Mutations in a nanobody against aminodeoxychorismate lyase

Target, aminodeoxychorismate lyase: MSEQELLAAINIPALPTLEGYLAPDTYLYPRDTSDLVFFRQAAKKMQTDIRTAWEQRAEDLAISSPAEMVNLASIIEKETAHPSDRNSVAAVFHNRLKIDMPLQTDPTVIYGMGETYRGNIRKVDLQTDTPWNTYTRRGLPATPIAMPGRAALLAAVQPAPTDALYFVSLNDGSGKSHFSNNLNAHNQAVQRYILKRP

Starting nanobody, numbered sequentially along the chain: EVQLQASGGGFVQPGGSLRLSCAASGATFSGYIMGWFRQAPGKEREFVSAITDDGDSFHYYADSVKGRFTISRDNSKNTVYLQMNSLRAEDTATYYCAWGHESVSGPVFSYWGQGTQVTVSS

Backbone model:
């Protein structure tokens, strides 16, 4: 089954391609009819989740379309360790977009590396300009970098009411993070939670 | 490709001083975080110190070395330094320098140099 045949069978009319809505290696052909039913159900759920989340969007967002919502949600999905932080993580990216600050999120670099990623990001990878690299480019990556769930879609359009620009793990096993609105406060949090312990 | 070369280790008596250096080749350090880690026999590698490059460089120190160790950098020489004063037996370890980047979610160290041995013995 070709990519075009798979796209038609899935029937995701809001998507121009499978890119960013399925991982690159998910273009594997279905082995039987039950696989196609599964993909169609997932696509229908995604289509519904996109529509309903966009309808519930807050005012004054850094994004302006359902496509941008899905794109931003794909980053939130990869950056959020604990559900209670999801809207605060979304707020960090909204705040960076509003002031034209690079997003500087490693999952976008990893996505652009594709098959060359071996579990480590090298200096050359950070410096290599790709359509997804948020260190070399400002704004959202060229496509979504993951398939976001409903919670990430909602968070993308309902950011927490904070001016945070940075976050860092509390490093206490909870998965929760500390959020900071300036570099000095962020550096102090890094010292306290990450770089002070043996 | 980036190569990190750590040097300046050796034998020293308690209370003595050493200065470690870590030089890079293949790229500049400008805009990146540099750090020192150490590993004693039978222990896990632990953080020692780090320095940012974001205007007024921020200096990080593990509690065990604060006040005794001073980190600095010279971007024109692609070199980071660790001045170690008032050395103690528990500072005995292999010291590694590291290069990293600042992500939205904190520092990530990606390159590690060859270690340099520091031995503090009476």
């Amino acid at each position: 089954m070709s990519e075009q045949e798979l796209l038609a069978a899935i029937n995701i009319p809001a998507l121009p391609t499978l890119e960013g809505y399925l991982a690159p290696d998910t273009y594997l052909y279905p082995r039987d009819t039950s696989d196609l039913v599964f993909f169609r159900q997932a696509a229908k759920k995604m289509q519904t989740d996109i529509r309903t989340a966009w309808e519930q969007r807050a005012e004054d967002l850094a994004i302006s379309s359902p496509a941008e919502m899905v794109n931003l949600a794909s980053i939130i999905e990869k950056e959020t360790a604990h559900p209670s932080d999801r809207n605060s993580v979304a707020a960090v990216f909204h705040n960076r977009l509003k002031i034209d600050m690079p997003l500087q999120t490693d999952p976008t670099v990893i996505y652009g590396m594709g098959e060359t990623y071996r579990g480590n990001i090298r200096k050359v990878d950070l410096q290599t300009d790709t359509p997804w690299n948020t260190y070399t480019r400002r704004g959202l990556p060229a496509t979504p970098i993951a398939m976001p769930g409903r919670a990430a879609l909602l968070a993308a359009v309902q950011p927490a009411p904070t001016d945070a620009l940075y976050f860092v793990s509390l490093n206490d096993g909870s998965g929760k993070s500390h959020f900071s609105n300036n570099l000095n406060a962020h550096n102090q949090a890094v010292q306290r939670y990450i770089l002070k312990r043996p | 490709e980036v190569q990190l070369q750590a040097s300046g280790g050796g034998f020293v008596q308690p209370g003595g001083s050493l200065r470690l250096s870590c030089a890079a080749s293949g790229a500049t350090f400008s805009g990146y975080i540099m750090g020192w880690f150490r590993q004693a026999p039978g222990k896990e590698r632990e953080f020692v110190s780090a320095i940012t490059d974001d205007g007024d460089s921020f200096h990080y120190y593990a509690d065990s070395v604060k006040g005794r160790f001073t980190i600095s950098r010279d971007n024109s020489k692609n070199t980071v330094y660790l001045q170690m004063n008032s050395l103690r037996a528990e500072d005995t370890a292999t010291y590694y320098c590291a290069w990293g980047h600042e992500s939205v979610s904190g520092p990530v160290f990606s390159y590690w140099g060859q270690g340099t041995q520091v031995t503090v013995s009476s």

All structures were modelled, and each verdict on whether binding rose, fell or held came from computation rather than measurement.

The first variant changed the nanobody's phenylalanine 29 to serine, histidine 101 to serine, serine 105 to aspartate and proline 107 to serine. It was strongly disfavored by the calculation. His101 had hydrogen-bonded to the target's Asp106 and lain against Leu126 and Tyr135, while nanobody Pro107 had rested on target Val190. Serines would offer much less surface, but the variant could not be placed reliably, and no single mutation could be blamed.

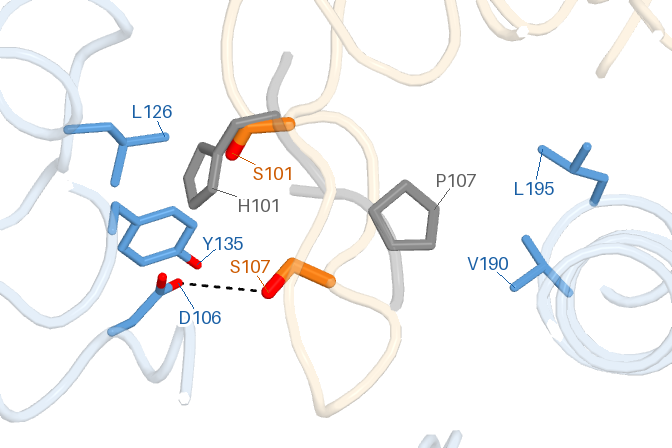
Histidine 101 to serine and proline 107 to serine, with old side chains gray, new ones orange, and target residues including Asp106, Tyr135 and Val190 blue. The close-ups each come from a single predicted structure, whose polar contacts are dashed; a bond that most other predictions lack is treated as absent in the text.

Serine 105 to tyrosine, on its own, reduced predicted binding sharply. The serine had sat against the target's Phe167, and with tyrosine no dependable binding geometry emerged. Probably there was no room for a ring.

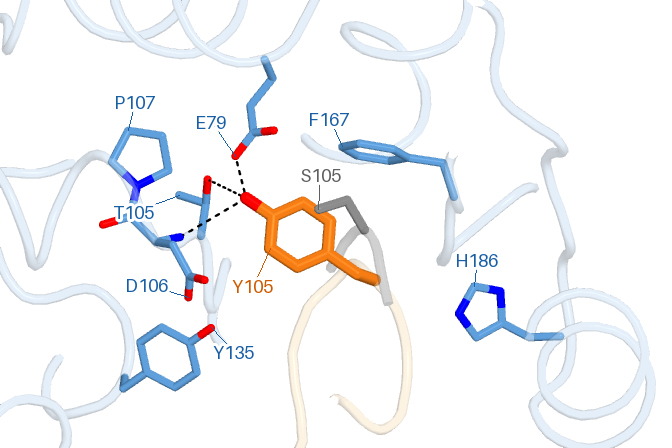
Serine 105 to tyrosine, near target Glu79, Phe167 and His186.

Phenylalanine 109 to leucine was disfavored by the calculation. A glancing contact with target Leu195 disappeared, as did the hydrogen bond from nanobody Ser110 to the backbone of target Ile121, although CDR1 gained contacts. The ring may have helped support CDR3.

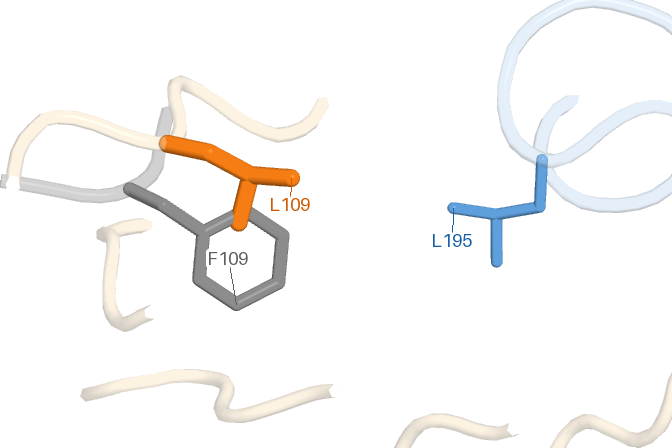
Phenylalanine 109 to leucine, with target Leu195.

With phenylalanine 29 to tyrosine and valine 104 to tryptophan, predicted binding fell steeply. Val104 had nestled among the target's Phe93, Arg96, Gln104, Thr105 and Phe167, its backbone hydrogen-bonded to those of Gln104 and Phe167. Tryptophan plausibly overfilled this pocket, though the model gave no trustworthy placement and position 29 may have contributed.

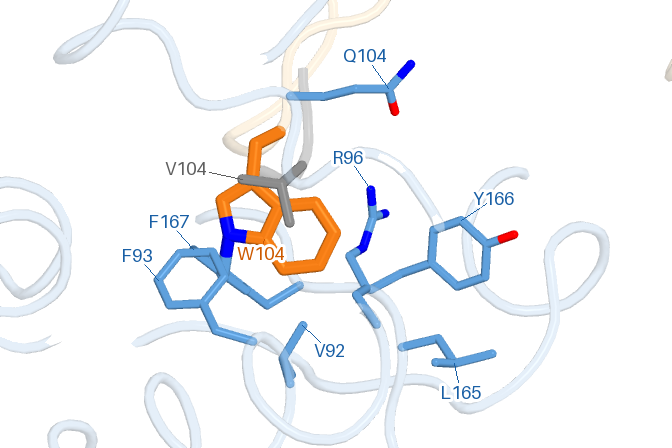
Valine 104 to tryptophan, among target Phe93, Arg96 and Phe167.

Phenylalanine 58 to tyrosine with valine 104 to threonine left predicted binding essentially unchanged. Tyr58 stayed on target Asn187 but left Gln188. Thr104, shaped much like valine, kept the backbone pairing and traded some packing for hydrogen bonds to target Arg96 and the backbone of Leu103 and Gln104. Neither mutation was kept.

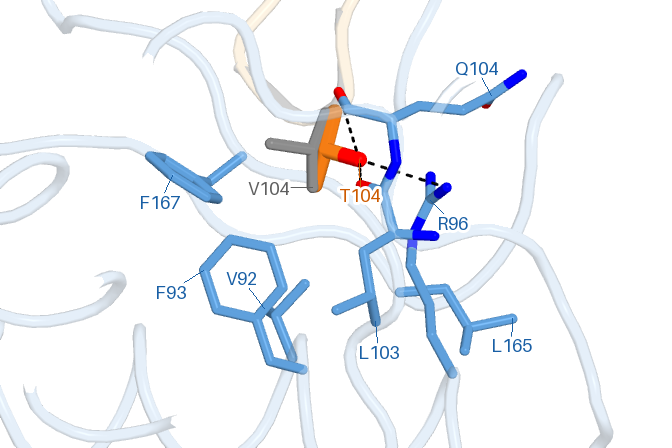
Valine 104 to threonine, among target Arg96, Leu103, Gln104 and Phe167.

Tyrosine 32 to asparagine together with phenylalanine 58 to threonine reduced predicted binding. Tyr32 had leaned on target Lys123 and hydrogen-bonded to Gln127, whereas asparagine only grazed Lys123. Thr58 gained a hydrogen bond to target Asn187 but lost Gln188. That bond apparently did not repay the removal of two rings.

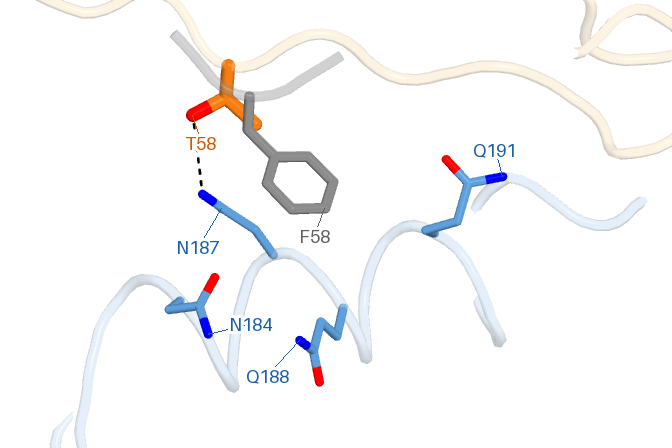
Phenylalanine 58 to threonine, beside target Asn187 and Gln188.

The next variant combined glycine 31 to asparagine, histidine 101 to arginine, glutamate 102 to leucine and serine 110 to aspartate. The calculation disfavored it heavily. Arg101 formed a salt bridge with target Asp106 and reached Ile121, but gave up Tyr135. Asp110 lost the hydrogen bond to the target's Ile121 backbone, and Asn31 and Leu102 made only marginal contacts. Whichever mutation was responsible, the new charge pair did not compensate.

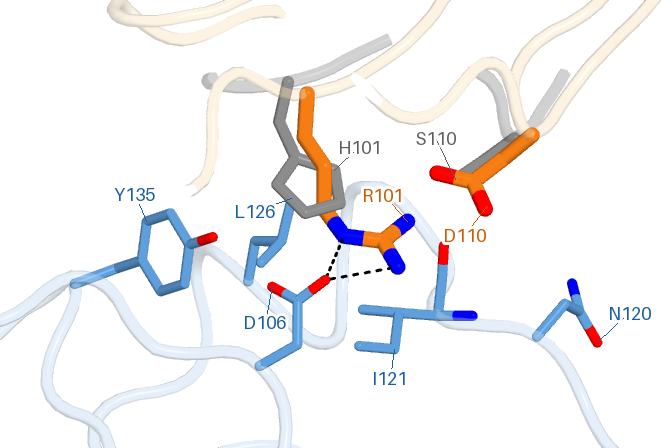
Histidine 101 to arginine and serine 110 to aspartate, with target Asp106, Ile121 and Tyr135.

Serine 105 to asparagine was disfavored by the calculation. Asparagine remained against target Phe167 and added a hydrogen bond to Glu79, while nanobody Tyr32 came off target Lys123. As with tyrosine, extra bulk here may have disturbed the overall fit.

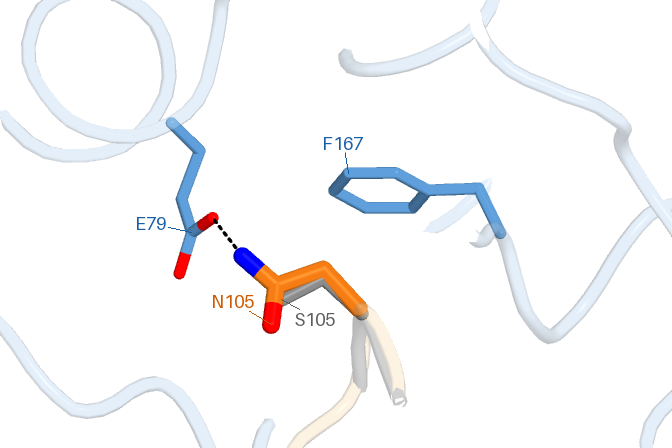
Serine 105 to asparagine, with target Glu79 and Phe167.

Predicted binding dropped with threonine 52 to histidine. The threonine had made no lasting contact, whereas histidine hydrogen-bonded to target Asn187, and nanobody Glu102 gained a bond to target His186. These contacts did not explain the decline.

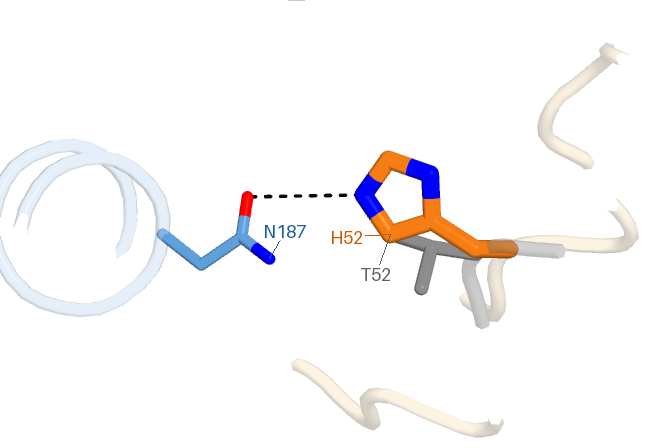
Threonine 52 to histidine, with target Asn187.

Serine 103 to isoleucine brought a large reduction in predicted binding. Both side chains merely brushed the target's Gln104, Asp106 and Tyr135, but nanobody Val104 lost its packing against target Gln104 and Thr105. A bulkier, nonpolar group in these polar surroundings seemed to unsettle its neighbor.

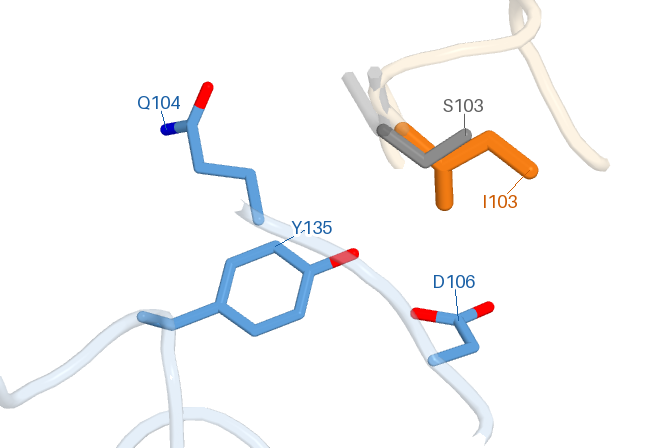
Serine 103 to isoleucine, near target Gln104, Asp106 and Tyr135.

Another variant carried glycine 55 to arginine, aspartate 56 to asparagine, phenylalanine 58 to tyrosine and serine 103 to threonine. Predicted binding improved, and this became the working design. Arg55 made no persistent contact, Asn56 grazed target Asn184, and Tyr58 lay on Asn187. Thr103 kept serine's light contacts and also brushed target His186, while CDR1 loosened its hold on target Lys123. Nothing here clearly explained the gain or singled out one mutation.

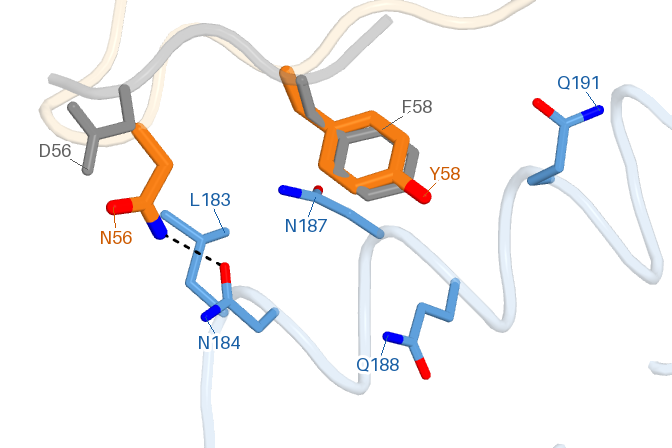
Phenylalanine 58 to tyrosine and aspartate 56 to asparagine, near target Leu183, Asn184 and Asn187.

On that background, tyrosine 32 to leucine with serine 105 to histidine was disfavored by the calculation. Leu32 exchanged the hydrogen bond to target Gln127 for packing on Lys123, from which nanobody Val2 and Ala27 withdrew. His105 still met target Phe167. The result fitted a preference for a small residue at 105, without isolating it.

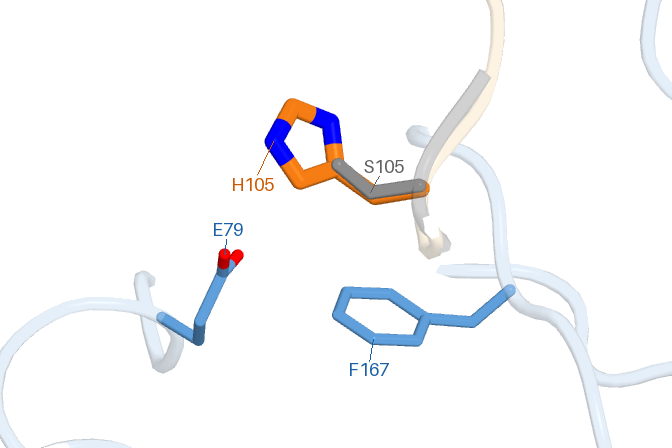
Serine 105 to histidine, with target Glu79 and Phe167.

Threonine 103 to tryptophan greatly reduced predicted binding. Where threonine had made only light contacts, the indole hydrogen-bonded to target Glu79 and pressed against the target's Asp106 and Pro107. Yet nanobody Val104 lost target Gln104 and Thr105, just as with isoleucine, again suggesting that bulk at 103 unseated it.

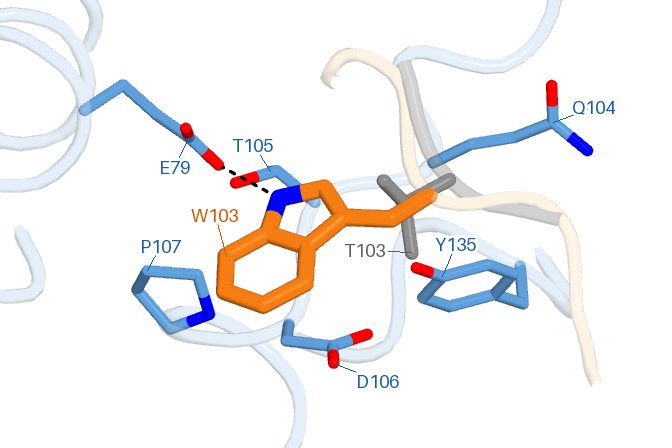
Threonine 103 to tryptophan, among target Glu79, Asp106 and Pro107.

Valine 104 to isoleucine plus glycine 106 to glutamate made no appreciable difference to predicted binding. Ile104 retained valine's contacts and reached target Val92, so the pocket appeared to accept another methyl group. Glu106 lay against target Ile194, replacing glycine's faint contacts with Phe167, His186 and Val190. The working design stayed as it was.

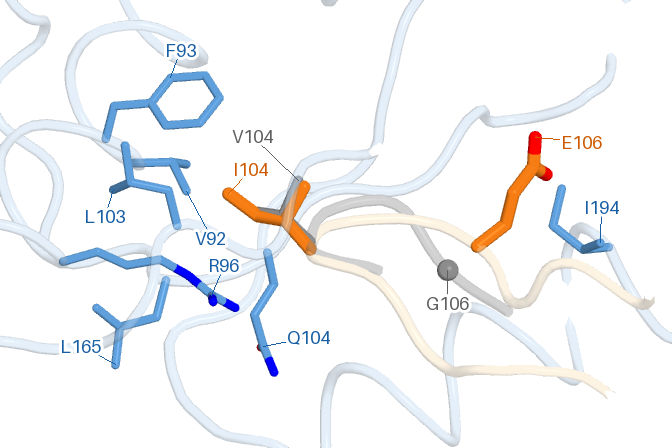
Valine 104 to isoleucine and glycine 106 to glutamate, with target Val92, Phe93 and Ile194.

Tyrosine 32 to glutamine was favored by the calculation and entered the working design. The hydrogen bond to target Gln127 vanished, and glutamine found no stable partner. Instead, nanobody Phe29 settled onto the target's Lys123, Leu126 and Gln127, suggesting that CDR1 had rearranged to bury that ring. Asparagine and leucine at 32, each tried alongside another mutation, had not produced this packing, so removing tyrosine was probably not the whole explanation.

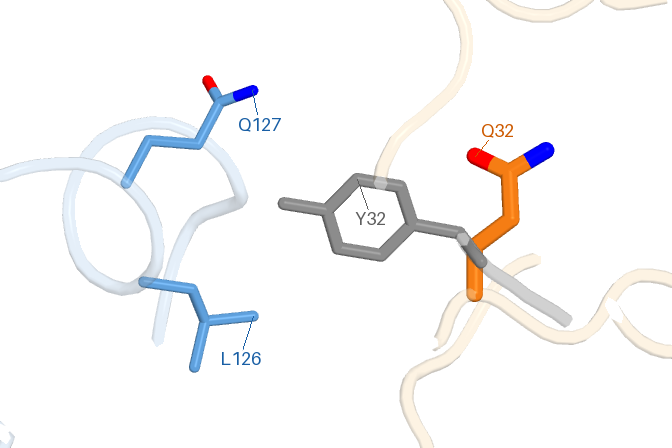
Tyrosine 32 to glutamine, near target Leu126 and Gln127.

Phenylalanine 29 to tyrosine, asparagine 56 to histidine, serine 105 to asparagine and proline 107 to tryptophan were then combined. Predicted binding was much reduced. Tyr29 kept only a trace of phenylalanine's packing, and His56 lost the contacts Asn56 had by then formed with target Leu183 and Asn187. Asn105 again bonded to target Glu79 and Trp107 to Asn187, but nanobody Tyr58 left target Asn187, and Tyr60 left Val190 and Leu195. The losses were too widespread to assign to one mutation.

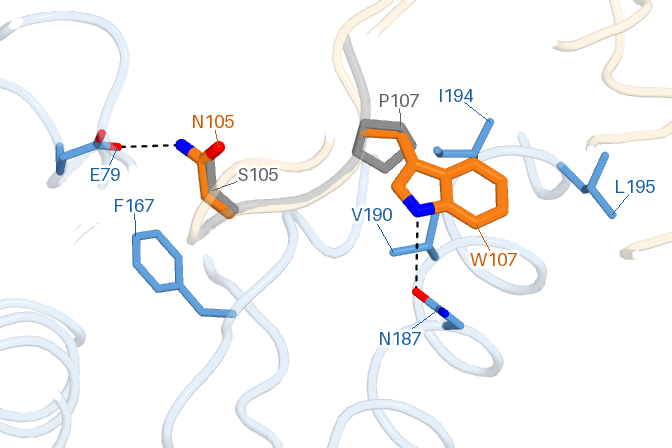
Serine 105 to asparagine and proline 107 to tryptophan, with target Glu79, Phe167, Asn187 and Val190.

Serine 57 to aspartate with tyrosine 111 to serine improved predicted binding, and both were carried forward. Neither residue at 57 engaged the target consistently, and Ser111 gave up tyrosine's packing on target Arg122. The contacts left this gain unexplained.

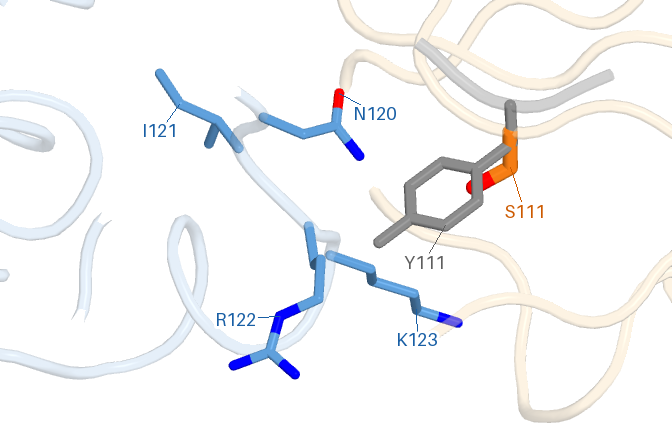
Tyrosine 111 to serine, near target Arg122 and Lys123.

That variant was the best overall, strongly favored over the start by the calculation and with a confidently modelled interface. It differed from the starting nanobody by Gln32, Arg55, Asn56, Asp57, Tyr58, Thr103 and Ser111.

Final sequence: EVQLQASGGGFVQPGGSLRLSCAASGATFSGQIMGWFRQAPGKEREFVSAITDDRNDYHYYADSVKGRFTISRDNSKNTVYLQMNSLRAEDTATYYCAWGHETVSGPVFSSWGQGTQVTVSS

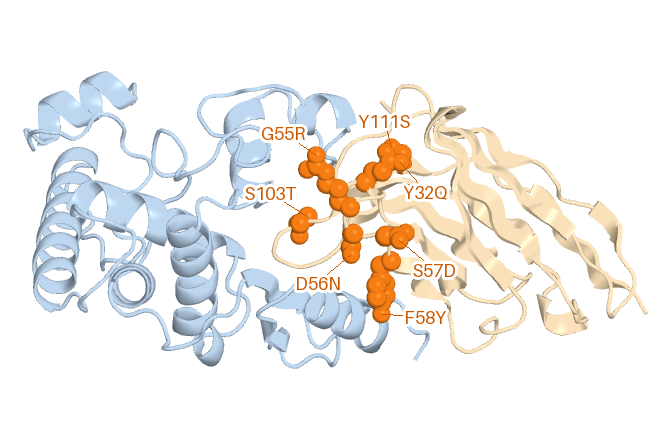
The final complex, with the target pale blue, the nanobody pale orange and side chains differing from the start as orange spheres.

Taken together, the predictions favored a compact CDR3 tip. Nanobody position 104 suited a beta-branched residue in the pocket lined by target Phe93, Arg96 and Phe167, with its backbone paired to target Gln104 and Phe167. Valine was retained, and threonine and isoleucine appeared tolerable. On either side, the preference was for serine or threonine at 103 and serine at 105. His101 against target Asp106, Leu126 and Tyr135 was also retained, along with nanobody Pro107, Phe109 and Ser110.

Beyond CDR3, the favored design placed Phe29 on the target's Lys123, Leu126 and Gln127, aided by glutamine at nanobody position 32. Its Asn56, Tyr58 and Tyr60 gathered around target Asn187, with Tyr60 extending along Val190, Gln191 and Leu195. The predictions argued against bulk at nanobody positions 103 and 105, against histidine at 52, and probably against a large ring at 104. An added hydrogen bond or salt bridge was a poor guide, especially when it came at the expense of existing packing.